# Substitutions in a minibinder against a family 19 glycoside hydrolase domain

The starting design was a 75-residue helical minibinder, modelled against the catalytic domain of a bacterial glycoside hydrolase family 19 protein. Nothing was tested at the bench; all structures and effects on binding are predictions.

Target sequence: MPQATASRIDLYYQPLLTAMPKYGITSELQIAHFLAQLAHESGSFLYPEELASGEAYEGRNDLGNKQPGDGRRFKGRGLIQLTGRANYTRYSQASGQDFLAHPERIANEPLLAVDVACWFWADKRIGAMADRDDVKAVTKAINGQADGPNTHLKARLEFLFRAKALIGI

Starting design: MTRRERINKIYFGVVLMSGMGFVKEVFPRDMTAEELKEYLEKLPDAELERVYRRMNAAYDRWEAEERRRGRRRRR

Computed backbone of the complex, before any changes:
């Protein structure tokens, strides 16, 4: 039996240890909120790429999806489900890599799936929201809404409670 | 992998599997977070390895079930 049967835990553990400090995700509250949101957004790390086609995002101006096919091409990827041409452009600029040409890499490379999540968190300055334990603000920054029926705040809180308990806060 | 790393990966897995309902399949009883930490710190290395393997197996079973359901919980 090969020893290379890596669980998703093994796949993402070291990338998280590398990227979180790189992007300033260091306080216990920041880590608890970050892991809770990633677990929710990725389906407990099952989905580094959303299952849906991305058709629902076609033509969305708030996502920068102004060209035909942009919704499908720039659907949610990475553990934070980075979505939309505008966001892929910003991450490409920040990283110096061309994710408009190769959007699939964000899902297919574990280091990138984690790195983009940490980058997005830092880019949106979510750490300060987490430091004041403001789950609604954190959720709004990631989801775009803090108060809709599709926010699933209860599920996010369940992840958060478990993360806090294991960290000891 | 070191003992500390394996313990930390188990903690990480417990967070990921929050609300999935199969913690009892991995651990001998329901435990608070503090009880779990104490329990893991006292296990011999061989038993710690077995706990980690059971956790991964439980996660793999959950993953297979979720893929059959075709779910995306959000978006």
């Amino acid at each position: 039996m090969p020893q290379a049967t890596a669980s998703r835990i093994d796949l993402y553990y070291q990338p998280l240890l590398t990227a979180m400090p790189k992007y300033g995700i260091t306080s216990e509250l920041q880590i608890a909120h970050f892991l809770a949101q990633l677990a929710h957004e990725s389906g407990s790390f099952l989905y580094p790429e959303e299952l849906a086609s991305g058709e629902a995002y076609e033509g969305r101006n708030d996502l920068g999806n102004k060209q035909p096919g942009d919704g499908r091409r720039f659907k949610g990827r990475g553990l934070i489900q980075l979505t939309g041409r505008a966001n892929y452009t910003r991450y490409s600029q920040a990283s110096g890599q061309d994710f408009l040409a190769h959007p699939e890499r964000i899902a297919n490379e574990p280091l990138l799936a984690v790195d983009v999540a940490c980058w997005f968190w830092a880019d949106k300055r979510i750490g300060a929201m987490a430091d004041r334990d403001d789950v609604k603000a954190v959720t709004k920054a990631i989801n775009g809404q803090a108060d809709g029926p599709n926010t699933h705040l209860k599920a996010r809180l369940e992840f958060l409670f478990r993360a806090k308990a294991l960290i000891g806060i | 992998m070191t003992r500390r790393e394996r313990i930390n990966k188990i903690y990480f897995g417990v967070v990921l599997m929050s609300g999935m309902g199969f913690v009892k399949e991995v651990f001998p009883r329901d435990m608070t977070a503090e009880e779990l930490k104490e329990y893991l710190e006292k296990l011999p290395d061989a038993e710690l390895e077995r706990v980690y393997r059971r956790m991964n197996a439980a996660y793999d079973r959950w993953e297979a079930e979720e893929r059959r359901r075709g779910r995306r919980r959000r978006r």

The binder's helix 1 laid F12, V15 and L16 across a largely nonpolar target surface that included I9, Y13, F45 and A163. Helix 3 met target A165 and L166, while helix 4 ran past target S7, R8, S44 and L46 and ended in an arginine-rich tail.

All substitutions are in the binder. Each trial was compared with the parent sequence, meaning the best design up to that point, and only improvements were carried forward.

## Trial 1: N56D/R72L

N56D/R72L ranked lower than the parent sequence. In helix 4, aspartate kept the asparagine's hydrogen bond to target S7, and tail position 72 had no lasting contact either way. Binder N8 lost its hydrogen bond to target Y13, but the local contacts offered no clear explanation.

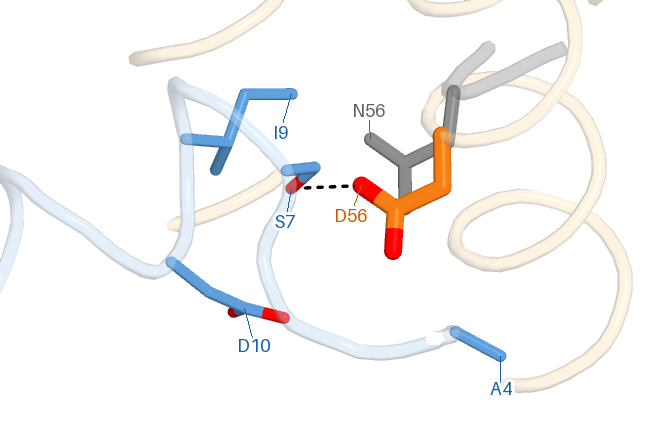
N56D near target S7, I9 and D10, with the old side chain gray, the new one orange and target residues blue. In every panel, a dashed line is a polar contact in that particular model; only those that persist from model to model count as bonds in the text.

## Trial 2: N8E/F12E

With N8E/F12E, the design ranked far lower, and it could not be placed reliably on the target. In helix 1, N8 had hydrogen-bonded to target Y13, and F12 had nestled among target I9, Y13, L16 and F45. Burying a carboxylate among those side chains would probably be costly.

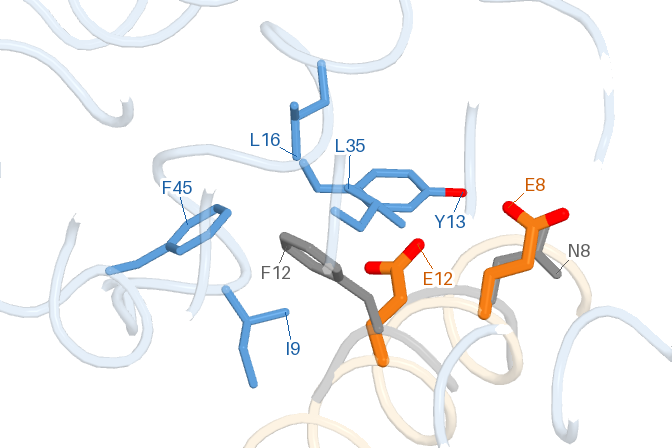
F12E and N8E, laid onto the earlier pose, near target I9, Y13, L16 and F45.

## Trial 3: F12M/Y52W

F12M/Y52W also ranked far lower, with no dependable binding arrangement. Methionine is nonpolar but lacks the flat ring that had filled the site around F12. In helix 4, tryptophan removed the hydroxyl that had bonded Y52 to target D10. Either loss could have been responsible.

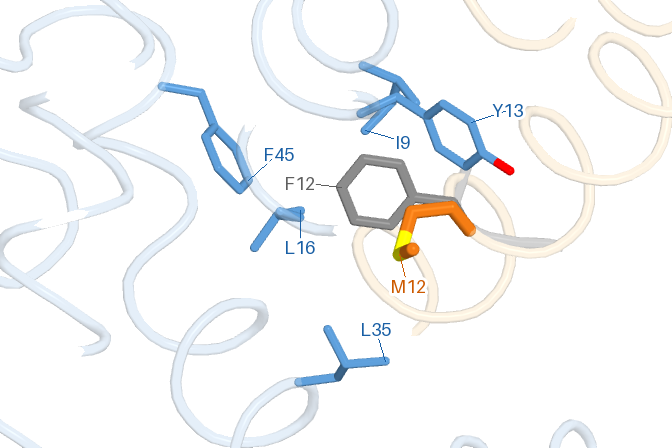
F12M near target I9, Y13, L16 and F45.

## Trial 4: E63R/R75E

E63R/R75E was predicted to bind much more weakly. Both charge reversals removed salt bridges, from helix 4's E63 to target R8 and from the tail's R75 to target E41. The binder moved, and R63 reached target L46 and Y47, apparently without making up the loss.

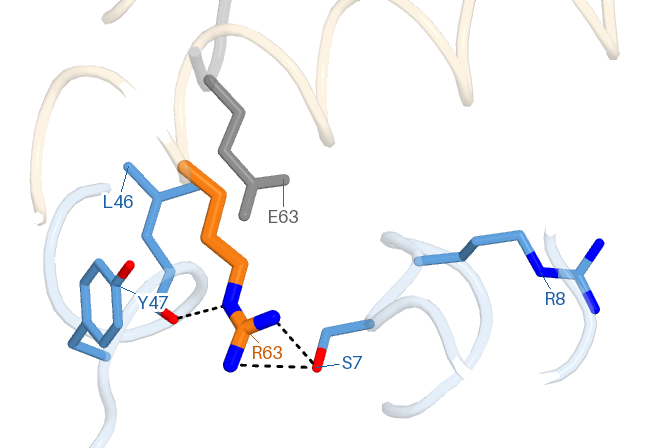
E63R near target R8, L46 and Y47.

## Trial 5: K37R/R74W

K37R/R74W ranked higher and became the parent sequence. In helix 3, lysine had touched target L166 and hydrogen-bonded to its backbone; arginine bonded to the backbone of target A165 instead. In the tail, W74 settled against target H40 and G43, where arginine had found no stable partner. The ring's added contact surface may have helped, though neither substitution was tested alone.

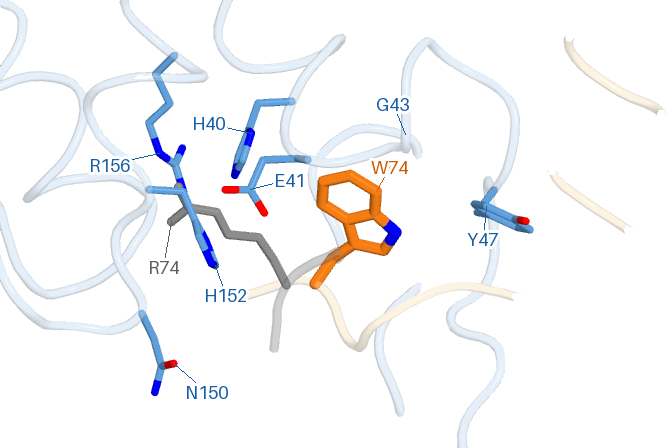
R74W near target H40, G43 and Y47.

## Trial 6: A33E/R37Y

The ranking fell sharply with A33E/R37Y, and the binder's placement became uncertain. Small A33 had sat against target A165 and L166, where a larger, charged glutamate might not fit. Tyrosine also replaced the flexible donor that had reached the backbone of target A165.

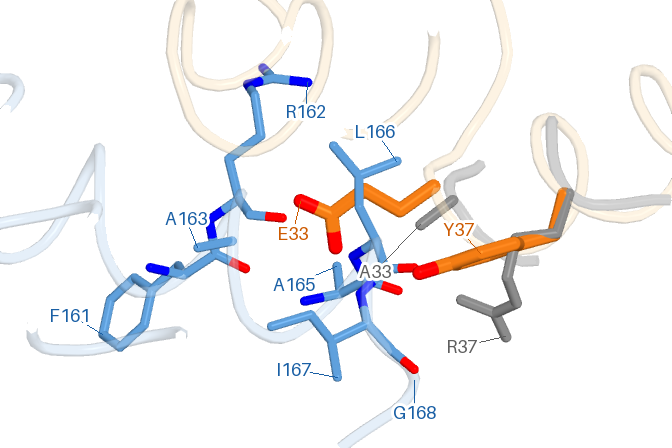
R37Y and A33E, laid onto the earlier pose, near target A165 and L166.

## Trial 7: R37Q/W74R

R37Q/W74R ranked far lower. Glutamine still found the target backbone, at L166 rather than A165, while the restored R74 gave up the contacts with target H40 and G43. This suggested that the tryptophan was useful, but the lost charge at position 37 could also have mattered.

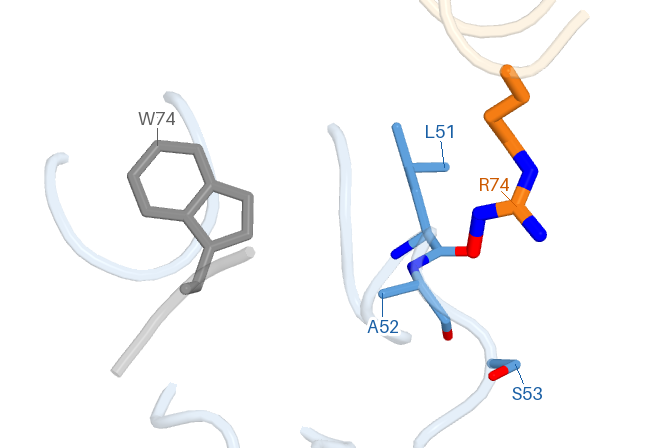
W74R, with the old binder laid onto the new pose, near target L51, A52 and S53.

## Trial 8: N8F/Y59D

Weaker binding was predicted for N8F/Y59D. F8 touched target Y13 and L166 but could not keep the asparagine's hydrogen bond. In helix 4, Y59 had lain against target R8 and I9 and bonded to the backbone of target S44. Aspartate traded all that for a salt bridge to target R8, and binder V14 and V15 lost contacts too.

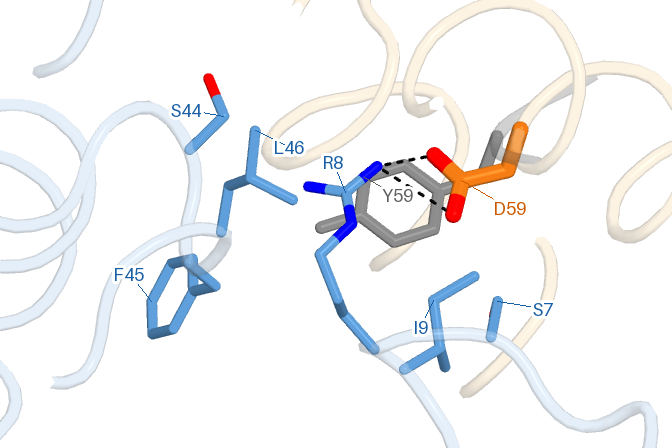
Y59D near target R8, I9 and S44.

## Trial 9: Y59D/R75H

Y59D/R75H likewise ranked lower. D59 again paired with target R8, and H75 hydrogen-bonded to target E41 and touched Q81, both of which arginine had only grazed in this parent. However, the binder shifted, drawing its F12 off target I9 and F45. Both Y59D trials suggested that a salt bridge was a poor exchange for the tyrosine.

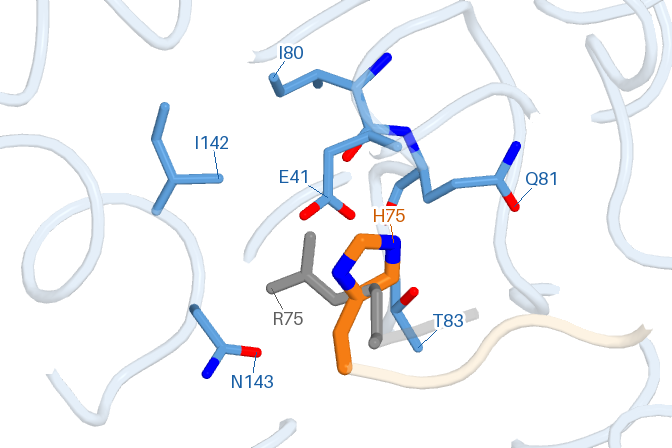
R75H near target E41 and Q81.

## Trial 10: E63R/R73Q

E63R/R73Q ranked far lower and gave no trustworthy complex. Tail residue R73 had held no persistent contact, whereas E63 had paired with target R8. As in trial 4, replacing that attraction with a like charge was the likelier cause.

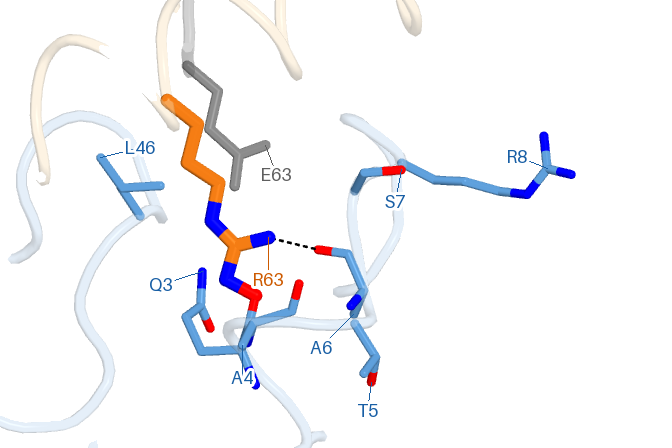
E63R near target R8 and L46.

## Trial 11: V15L/W62F

V15L/W62F was predicted to bind more tightly and became the parent sequence. Valine had touched only target A163; the longer leucine also reached target L35, F159 and R162, with a backbone hydrogen bond to the last. In helix 4, the smaller F62 kept target S44 but let go of L46, which binder Y59 and R67 picked up. Better filling of the pocket around position 15 was a plausible reason for the gain.

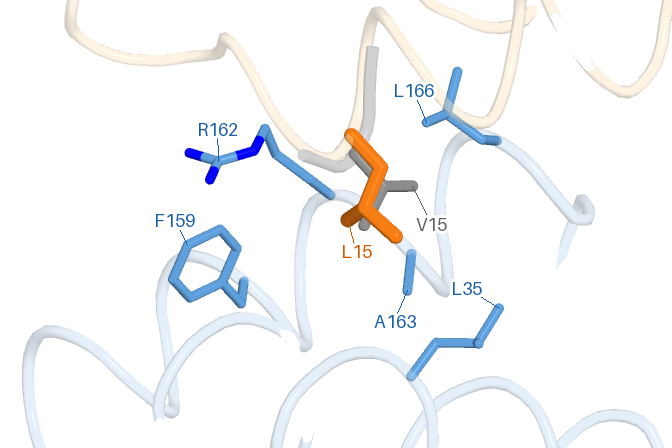
V15L near target L35, F159, R162 and A163.

## Trial 12: G13I/L16T

G13I/L16T ranked lower. In helix 1, I13 leaned on target I9, which glycine had only skimmed, and T16 kept leucine's contacts with target S44 and F45. Binder N8, K9 and L15 each lost an interaction, so two β-branched residues may have disturbed how the helix sat.

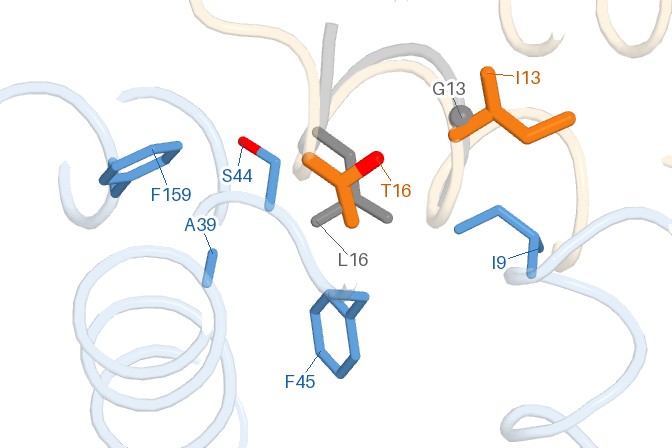
L16T and G13I near target I9, S44 and F45.

## Trial 13: L15Y/E63T

Much weaker binding was predicted for L15Y/E63T. Tyrosine kept leucine's partners, reached target L166 and hydrogen-bonded to the backbone of target L35, A36 and F159. Threonine still touched target L46 but lost the salt bridge to R8. That loss, or crowding by the tyrosine, may have outweighed the new contacts.

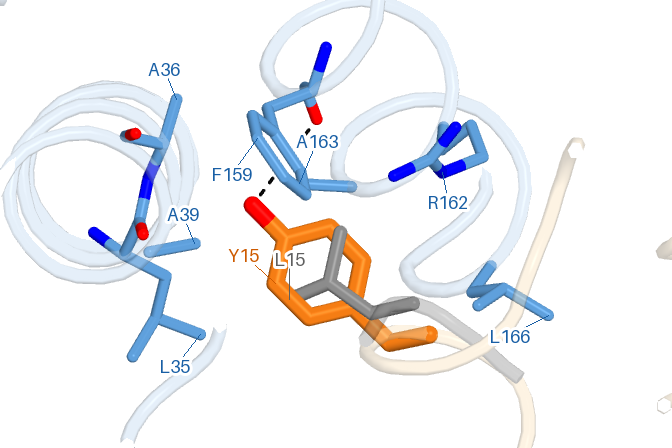
L15Y near target L35, A36, F159 and L166.

## Trial 14: L16S/R75M

The L16S/R75M variant ranked lower. Serine retained the backbone hydrogen bond to target S44, but its shorter side chain rested only against target F45, probably burying less surface. Methionine lost the tail arginine's contacts, which in this parent were with target E50 and Y57.

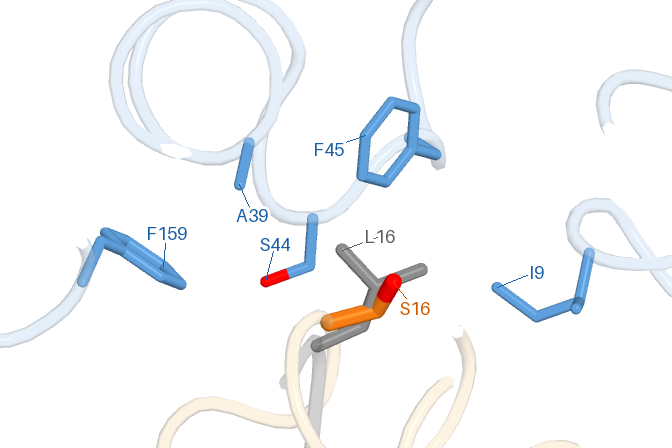
L16S near target S44 and F45.

## Trial 15: V14T/Y59W

V14T/Y59W ranked far lower. In helix 1, the more polar T14 left target L166 and only brushed R162. W59 gained contact with target S7 but lost L46 and the hydrogen bond to the S44 backbone, presumably for want of tyrosine's hydroxyl. Binder R37 and W74 also lost contacts.

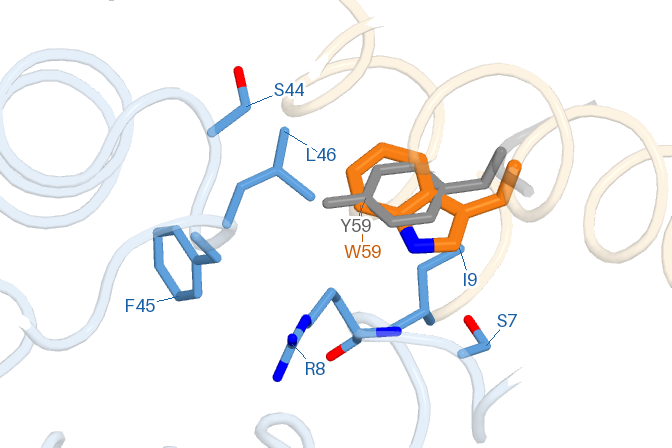
Y59W near target S7, R8, I9 and S44.

## Trial 16: L16I/Y52F

L16I/Y52F was predicted to bind more weakly. Isoleucine preserved leucine's contacts with target S44 and F45, while phenylalanine, lacking a hydroxyl, lost the hydrogen bond to target D10. That bond was the most visible explanation, though a poorer fit for isoleucine remained possible.

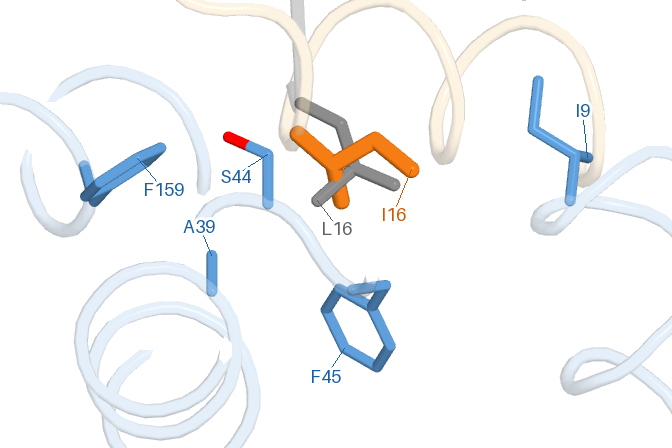
L16I near target S44 and F45.

## Trial 17: S18T/R67L

S18T/R67L ranked higher and became the parent sequence. In the loop after helix 1, serine had only grazed target R162, whereas threonine, with its extra methyl, fitted against target E158, F159 and R162. In helix 4, L67 gave up a hydrogen bond to the backbone of target L46 but removed a positive charge close to target R8. Closer packing and reduced repulsion could each have contributed.

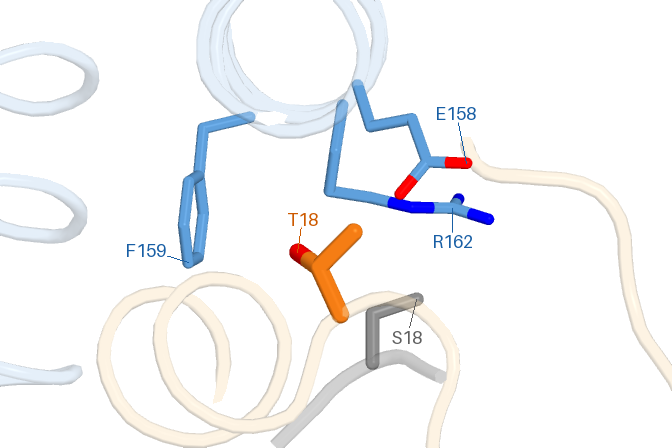
S18T near target E158, F159 and R162.

## Trial 18: R73T/R75K

R73T/R75K left the ranking essentially unchanged and was not kept. T73 lost a marginal contact with target E50, and K75 rested against target E41, which arginine had touched only lightly. These tail contacts seemed to count for little.

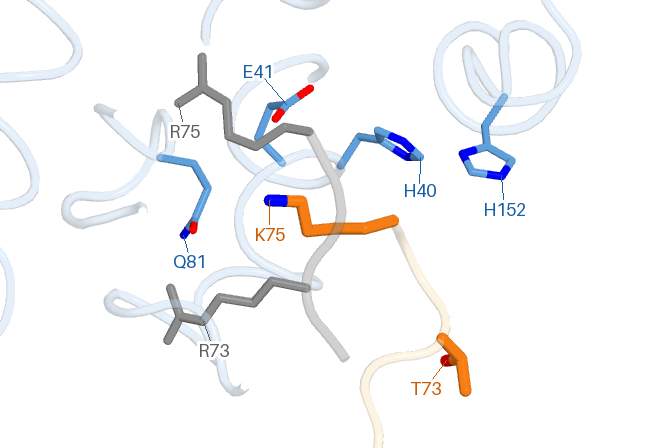
R75K and R73T, with the old binder laid onto the new pose, near target H40, E41 and Q81.

## The final design

The best design came from trial 17 and carried V15L/S18T/K37R/W62F/R67L/R74W. It ranked far higher than the start, and its interface was predicted with confidence.

Final sequence: MTRRERINKIYFGVLLMTGMGFVKEVFPRDMTAEELREYLEKLPDAELERVYRRMNAAYDRFEAEELRRGRRRWR

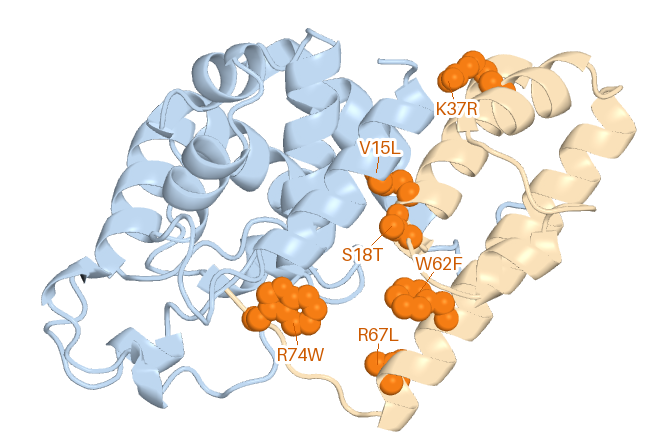
The final complex, with the target pale blue, the binder pale orange and the side chains that differ from the start as orange spheres.

## What this target wants from a binder

The predictions favored a nonpolar face on helix 1: aromatic F12 among target I9, Y13, L16 and F45, L15 reaching target L35 and F159, and L16 against target F45. Binder T18 extended that face, while small A33 and the donor R37 suited target A165 and L166.

On helix 4, they favored tyrosines at 52 and 59, bonding to target D10 and the S44 backbone, and glutamate at 63 opposite target R8. The tail was less certain, since even W74 held no stable contact in the final model.

They disfavored charged or small polar residues in the nonpolar face, positive charge near target R8, and loss of either tyrosine hydroxyl. Because substitutions came in pairs, these preferences are inferences, and additional contacts alone did not guarantee tighter predicted binding.